# Changing a minibinder against a Kocuria FMN reductase

The target was the NADPH-dependent FMN reductase from Kocuria.

Target sequence: MKAIVIIGSTRPVRVGGQIAGVVDRIRSERGVDTKVVDLSELNLPPLNEPQVPATGQYAREHTRNWAATVSGADADVVVTPQDNDGDPSGPKTAINALYNEWQGRLGAIISYGGRGGGMVYDQFAQVLSLVGPQLDPEGEKLFQSRDDYGENGTFTDAEAAVGAQAAEIAALVDRVIAAMSEKDGAQG

Starting binder sequence: SRERPIRRDKRKIALAKELFKQLKKSKDPDERRDIKSLIEFLIDLLMAGGMFIKEAEDLQKIHDQFN

Here is the predicted structure of the unmutated complex.
């Protein structure tokens, strides 16, 4: 089984990568071949394909490489701030660059912030449900206090900051693994 | 038949219109920014599908009127 964790925040200083690292560890402990995709490092340009993504005919190498990364995994988890951070361009660009690769794909959303999510997260989940993936219906909304943050706005101890809700993250991971196994369990 | 992709795109249009209603009522600058971003996302998804380009362009014109 292969899975990716997508870091949805592109700010220079962000905790999404630290949370993604914890999710990656939990998946690895369960024997999932997991990869972290940092959208700030992926750095896809604005859509520049001569044909619409629905055709599946990608002329640009960066689009083909991204399509191969997505197609090479069986499930996705998006780690995203609850307040969208005011710069949504990275996740939108990465998602909108592809079309067929998302259809029927297993996925989940993990959000983070001071209140563990809210109305904007629910609306974001509605939009993602129309992209094409089969999203985990519960997702996970992580609560983070000011005490979890240290210098420069990152977590002092990512495992401790996430560890208060580690069981919920593990349960989400297990639900996605079970869905992946059910898909593969249709043995003819 | 091709009814599933058309129906899904019509749901994107409907959600964008609902989000415009929420945007008109919202007074929180952060909430307004996030709603505008979600509408833009839906418009771009419609463009990626290629079936409702005119409708996506009409939604974009309305979107451009909000600050």
């Amino acid at each position: 089984m292969k899975a990716i964790v997508i870091i949805g925040s592109t700010r220079p200083v962000r905790v999404g990568g630290q949370i993604a690292g914890v999710v990656d560890r939990i998946r690895s402990e369960r024997g999932v071949d997991t990869k972290v995709v940092d959208l700030s490092e992926l750095n896809l340009p604005p859509l520049n394909e001569p044909q619409v993504p629905a055709t599946g005919q990608y002329a640009r190498e960066h689009t083909r490489n991204w399509a191969a990364t997505v197609s090479g995994a069986d499930a996705d988890v998006v780690v995203t701030p609850q307040d969208n951070d005011g710069d949504p361009s990275g996740p939108k660009t990465a998602i909108n660059a592809l079309y067929n690769e998302w259809q029927g794909r297993l996925g989940a959303i993990i959000s983070y912030g001071g209140r563990g999510g809210g109305m904007v997260y629910d609306q974001f989940a509605q939009v993602l449900s129309l992209v094409g993936p089969q999203l985990d219906p519960e997702g996970e909304k992580l609560f983070q206090s000011r005490d979890d943050y240290g210098e420069n706005g990152t977590f002092t101890d990512a495992e401790a900051a996430v560890g208060a809700q580690a069981a919920e993250i593990a349960a989400l991971v297990d639900r996605v693994i079970a869905a992946m196994s059910e898909k593969d369990g249709a043995q003819g | 038949s091709r009814e599933r992709p058309i129906r899904r795109d019509k749901r994107k249009i409907a959600l964008a219109k609902e989000l415009f209603k929420q945007l008109k009522k919202s007074k929180d600058p952060d909430e307004r920014r996030d709603i505008k971003s979600l509408i833009e996302f839906l418009i771009d998804l419609l463009m990626a599908g290629g079936m409702f380009i005119k409708e996506a362009e009409d939604l974009q014109k309305i979107h451009d009127q909000f600050n």

However plausible, all structures and binding effects described here were computed, not measured.

## 1. S37E and F41H

The first candidate carried S37E and F41H in the binder's second helix. Ser37 had grazed target Asn84, Pro88 and Lys92, while Phe41 had nestled among target Lys92, Ile95, Asn96, Phe124, Val127 and Leu128.

What the pair did, basically, was reduce predicted binding sharply. No reliable bound arrangement emerged, and the starting design remained the baseline. Polar histidine may have suited the largely hydrophobic patch poorly, though Glu37 could also have contributed.

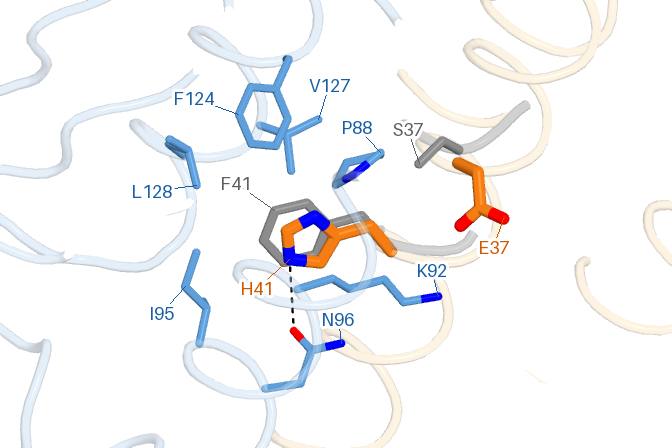
F41H and S37E near target Lys92, Ile95 and Phe124, with old side chains gray, new ones orange and target residues blue. In every panel, a dashed line is a polar contact in that particular model; some don't hold up in repeat predictions, and the text doesn't count them.

## 2. R33Y and L38M

Here R33Y and L38M were examined, both in helix 2. Binder Arg33 had hydrogen-bonded to the backbone of target Asp83, and Leu38 had rested against target Gln123, Phe124 and Val127.

Predicted binding was diminished, and the baseline stood. Met38 kept leucine's partners, while Tyr33 touched target Asn84. Binder Leu19 and Gln22 lost target Gln123, and binder Asp34 lost target Val120. The forfeited hydrogen bonds and packing probably outweighed the new contact.

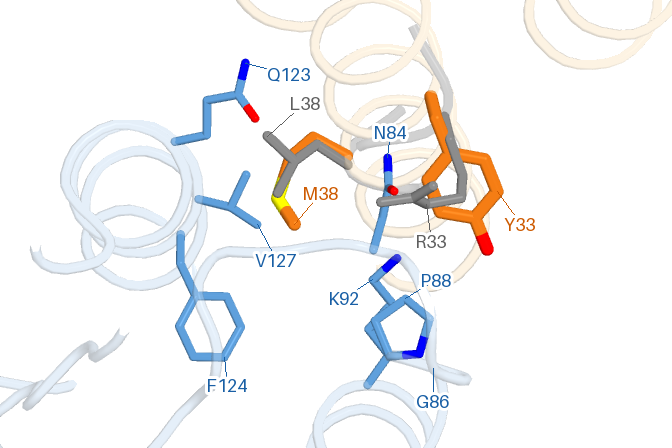
L38M and R33Y with target Asn84, Gln123, Phe124 and Val127.

## 3. F41M and D44Y

F41M replaced the binder's ring in the hydrophobic patch, and D44Y replaced a helix 2 aspartate that scarcely reached target Asn96.

The changes rendered the binder more potent in predicted binding, and both entered the baseline. Met41 touched target Lys92, Ile95 and Val127, while Tyr44 lay against target Leu47 and Asn96. Flexible methionine may have fitted more easily, or tyrosine may have covered useful surface.

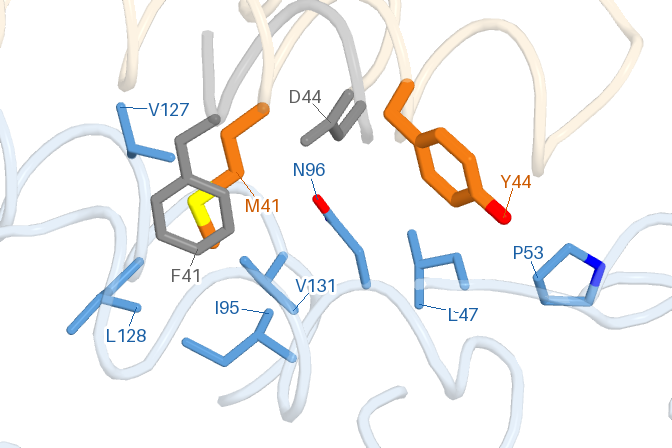
F41M and D44Y with target Leu47, Ile95, Asn96 and Val127.

## 4. L15F and S37F

This candidate combined L15F in helix 1 with S37F in helix 2. Binder Leu15 had contacted target Gln126, Val127 and Leu130; Ser37 had only skirted target Pro88, Ser89 and Lys92.

Their basic effect was to reduce predicted binding greatly, and neither was kept. Phe15 added target Gln123 to its partners, and Phe37 pressed on target Pro88 and Lys92. These gains did not explain the decline, although crowding was a possibility.

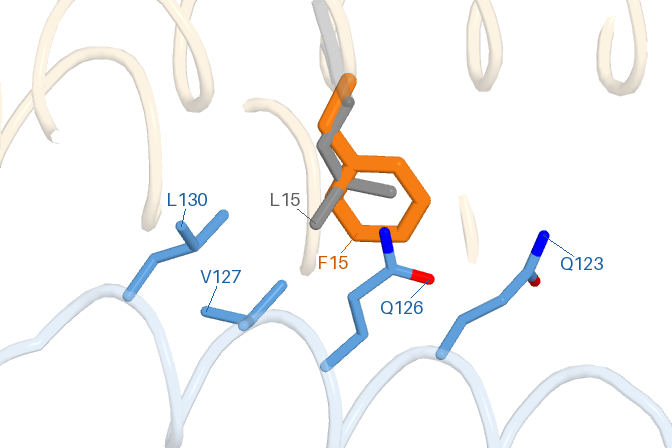
L15F with target Gln123, Gln126, Val127 and Leu130.

## 5. E40W and L45N

Here E40W and L45N were examined in helix 2. Binder Glu40 had formed a salt bridge with target Lys92, and Leu45 had touched target Val131.

Predicted binding was enhanced, and the candidate became the baseline. Trp40 spread over target Leu47, Lys92 and Asn96, while Asn45 met target Tyr99 and Val131. Binder Ser37 now hydrogen-bonded to target Lys92. The broad indole may have more than repaid the lost salt bridge, but neither change was tested alone.

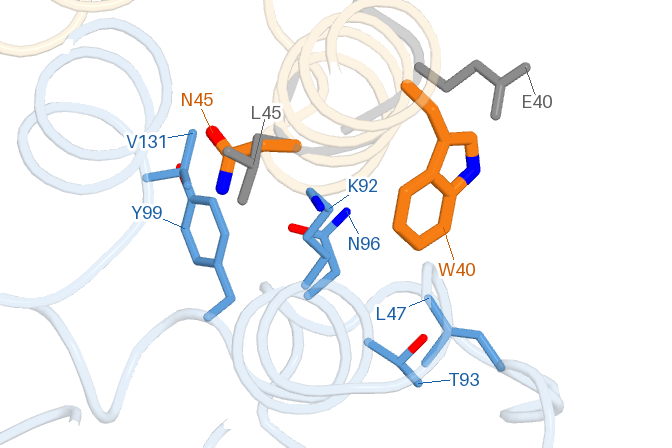
E40W and L45N with target Leu47, Lys92, Tyr99 and Val131.

## 6. D34E

D34E lengthened an acidic helix 2 side chain that had hydrogen-bonded to target Asn84.

The change rendered the binder more potent in modelled binding and was carried forward. Glu34 lay against target Asp83, Asn84 and Val120 and formed a salt bridge with target Lys92. Binder Asp28, in the loop, also paired with target Arg115. The extra methylene probably brought the carboxylate within reach of the lysine.

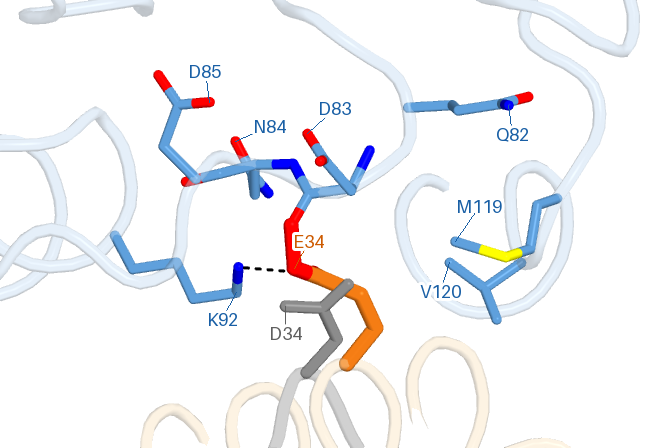
D34E with target Asp83, Asn84, Lys92 and Val120.

## 7. K12I and L38R

K12I in helix 1 accompanied L38R in helix 2. Binder Lys12 had touched target Leu130 and Val131, while Leu38 had sat among target Lys92, Gln123, Phe124 and Val127.

What these changes did was cut predicted binding severely, and both were discarded. The binder could not be placed with confidence. Burying arginine's charge among hydrophobic groups and beside a lysine was a plausible cause, though Ile12 may have shared responsibility.

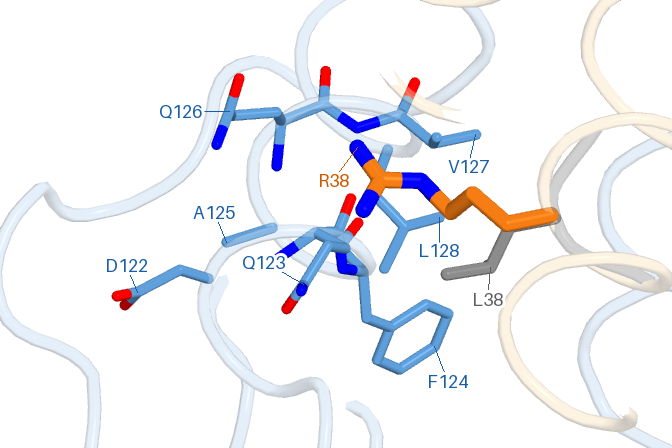
L38R overlaid on the baseline's pose, with target Gln123, Phe124 and Val127.

## 8. I35N

Here I35N was examined. Binder Ile35, in helix 2, had made only glancing contact with target Val120.

Computed binding was diminished, so isoleucine stayed. Asn35 hydrogen-bonded to target Gln123, but binder Lys12, Asp28 and Met41 lost target Val131, Arg115 and Asn96, respectively. Isoleucine may have helped position the helices, a role the new hydrogen bond could not replace.

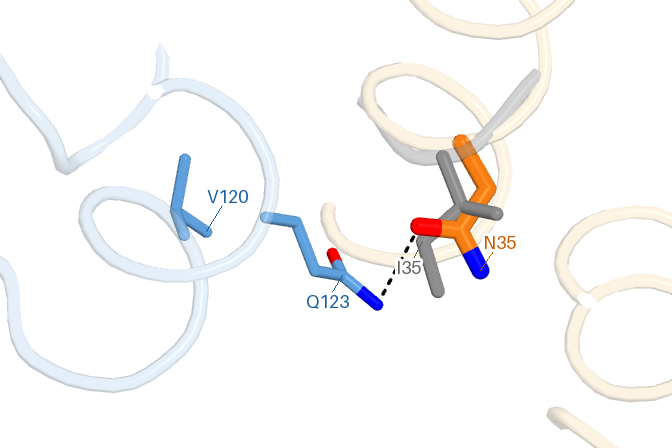
I35N with target Val120 and Gln123.

## 9. W40F and M47V

W40F and M47V shrank side chains on helix 2. Binder Trp40 had covered target Leu47, Lys92 and Asn96, whereas binder Met47 had hardly reached target Val52.

The pair rendered the binder less potent in predicted binding and was dropped. Phe40 held no lasting target contact, binder Val47 remained marginal, and the loop's salt bridge disappeared. The smaller ring probably could not span the surface that tryptophan had covered.

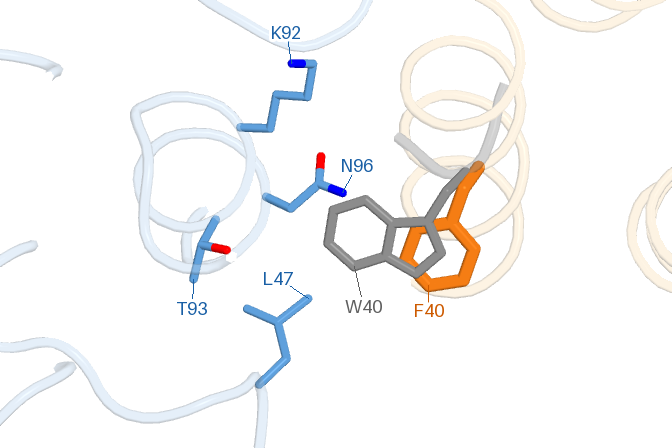
W40F with target Leu47, Lys92, Thr93 and Asn96.

## 10. E34D and M41F

E34D and M41F restored two starting residues. Binder Glu34 had paired with target Lys92, and Met41 had touched target Lys92, Ile95, Asn96 and Val127.

What the reversions did, in essence, was lower predicted binding steeply, so the baseline held. Asp34 lost the salt bridge and target Asn84, although Phe41 added target Phe124 and Val131. Undoing D34E probably explained part of the decline, and its size hinted that phenylalanine also fitted less well than methionine.

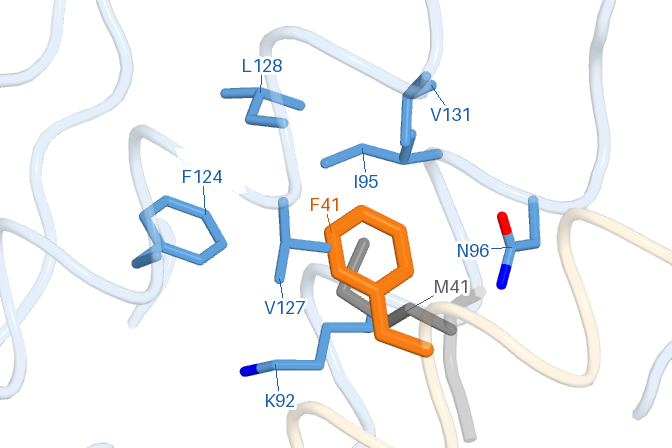
M41F with target Ile95, Asn96, Phe124 and Val127.

## 11. L19M

Here L19M was examined in helix 1, where binder Leu19 had leaned on target Gln123.

Expected binding was diminished, and leucine was retained. Met19 contacted target Val127 instead, binder Met41 gained target Phe124, and the loop's salt bridge was lost. The longer side chain may have shifted how the binder sat.

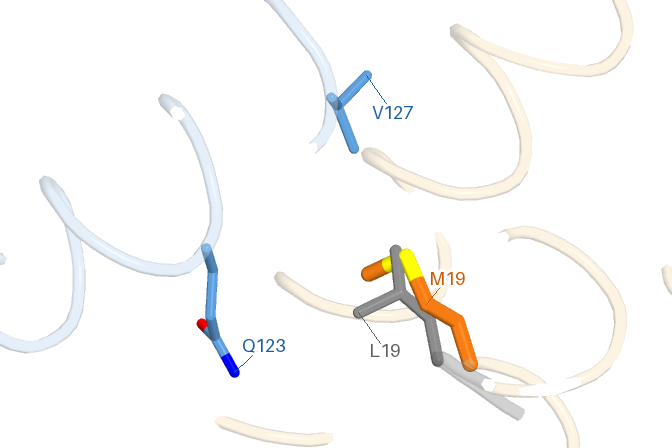
L19M with target Gln123 and Val127.

## 12. E34S and Y44F

E34S and Y44F removed a charge and an aromatic hydroxyl from helix 2. Binder Glu34 had engaged target Asp83, Asn84, Lys92 and Val120; Tyr44 had touched target Leu47 and Asn96.

The changes rendered the binder less potent in computed binding, and neither was adopted. Phe44 kept tyrosine's partners, but Ser34 retained only target Val120. Loss of the salt bridges to target Lys92 and Arg115 was therefore the likelier cause.

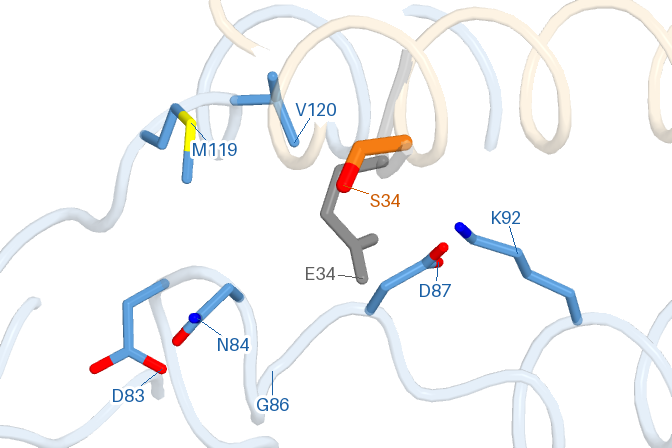
E34S with target Asp83, Asn84, Lys92 and Val120.

## 13. K12R and L38F

This candidate joined K12R to L38F. Binder Lys12 had rested on target Leu130 and Val131, and Leu38 on target Lys92, Gln123, Phe124 and Val127.

What the combination did was weaken predicted binding greatly, and it was set aside. Arg12 hydrogen-bonded to the backbone of target Leu130 but lost Val131, while Phe38 added target Val120. Binder Arg33 paired with target Asp83, but binder Glu34 also neared that negative charge, and the loop's salt bridge broke. The bulky ring may have displaced helix 2.

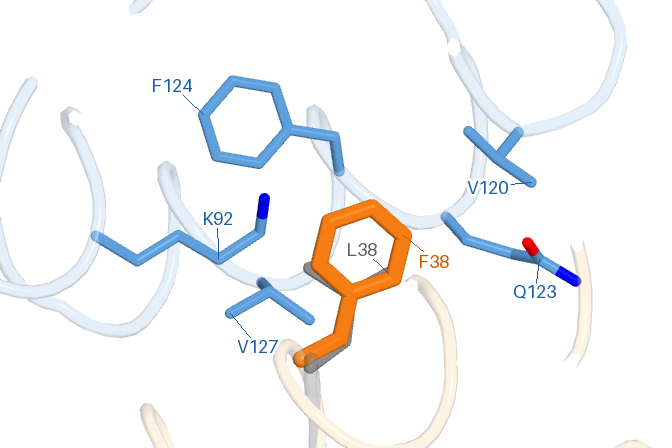
L38F with target Lys92, Val120, Phe124 and Val127.

## 14. G49Q

Here G49Q was examined. Binder Gly49, in helix 2, had lain at the fringe of target Val52, Ala54 and Tyr99.

Modelled binding was diminished, and glycine stayed. Gln49 touched and hydrogen-bonded to target Tyr99, but binder Ala48 lost its contact with that ring. A flexible polar side chain was perhaps a poor exchange for close packing by small residues.

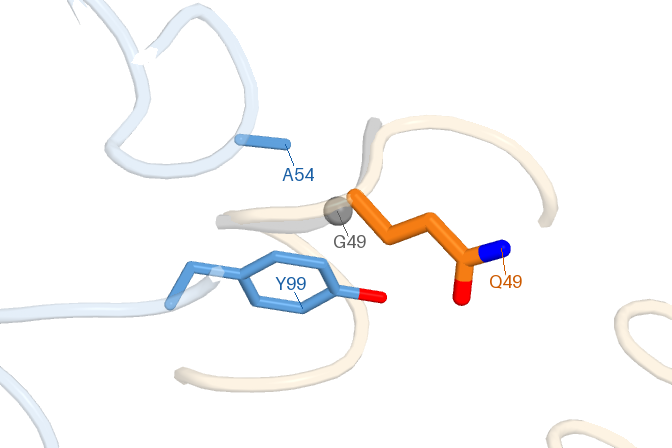
G49Q with target Ala54 and Tyr99.

## 15. Y44N

Y44N put a small amide in place of the binder ring that had contacted target Leu47 and Asn96.

The change rendered the binder neither appreciably more nor less potent in predicted binding, and the baseline was kept. Asn44 still touched target Leu47. Binder Trp40 gained target Thr93, and Met41 made a backbone hydrogen bond to target Asn96, while binder Leu38 lost target Val127. These adjustments may have balanced out.

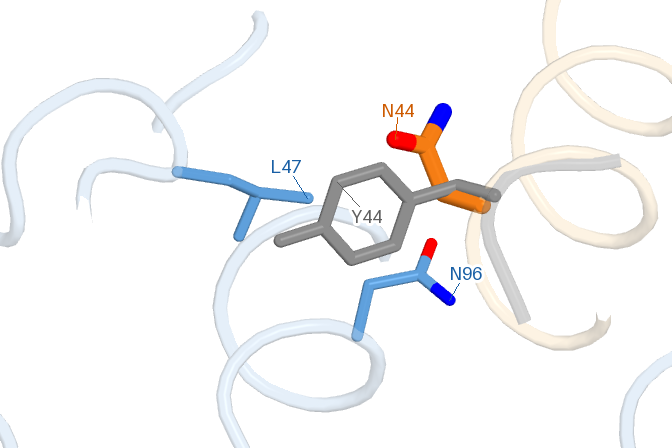
Y44N with target Leu47 and Asn96.

## The final design and its lessons

Candidate 6 was the best overall, with predicted binding far better than the start. It carried D34E, E40W, F41M, D44Y and L45N.

Final binder sequence: SRERPIRRDKRKIALAKELFKQLKKSKDPDERREIKSLIWMLIYNLMAGGMFIKEAEDLQKIHDQFN

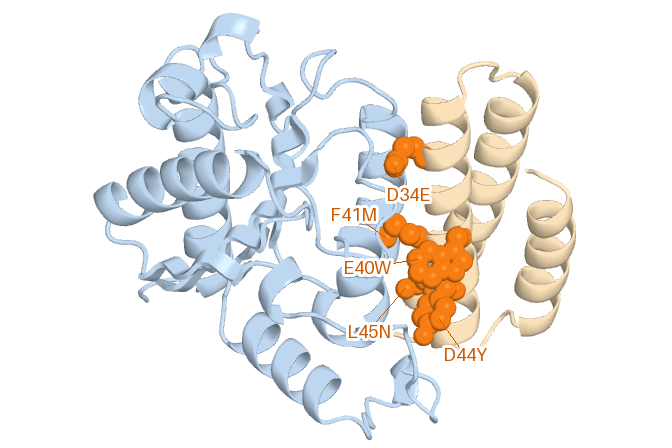
The final complex, with the target pale blue, the binder pale orange and side chains differing from the start as orange spheres.

The predictions favored medium-sized hydrophobic side chains at binder positions 15, 38, 41 and 42, gathered around target Val127. On helix 1, binder Arg8, Arg11 and Lys12 covered target Leu130, while binder Leu19 and Gln22 held target Gln123. Around target Lys92, the predictions favored a long acidic side chain at position 34, the only gain traced to a single change, alongside small Ser37 and broad Trp40. Binder Asn45 and Ala48 met target Tyr99, and position 44 accepted tyrosine or asparagine about equally.

The predictions disfavored asparagine at 35, methionine at 19 and glutamine at 49. On the less certain evidence of paired changes, they also disfavored replacing Leu38, putting bulk or charge at 37, and placing rings at 15 or 41. Many poorer candidates lost the salt bridge between binder Asp28 and target Arg115, suggesting that a new local contact was seldom worth disturbing the fit of the whole binder.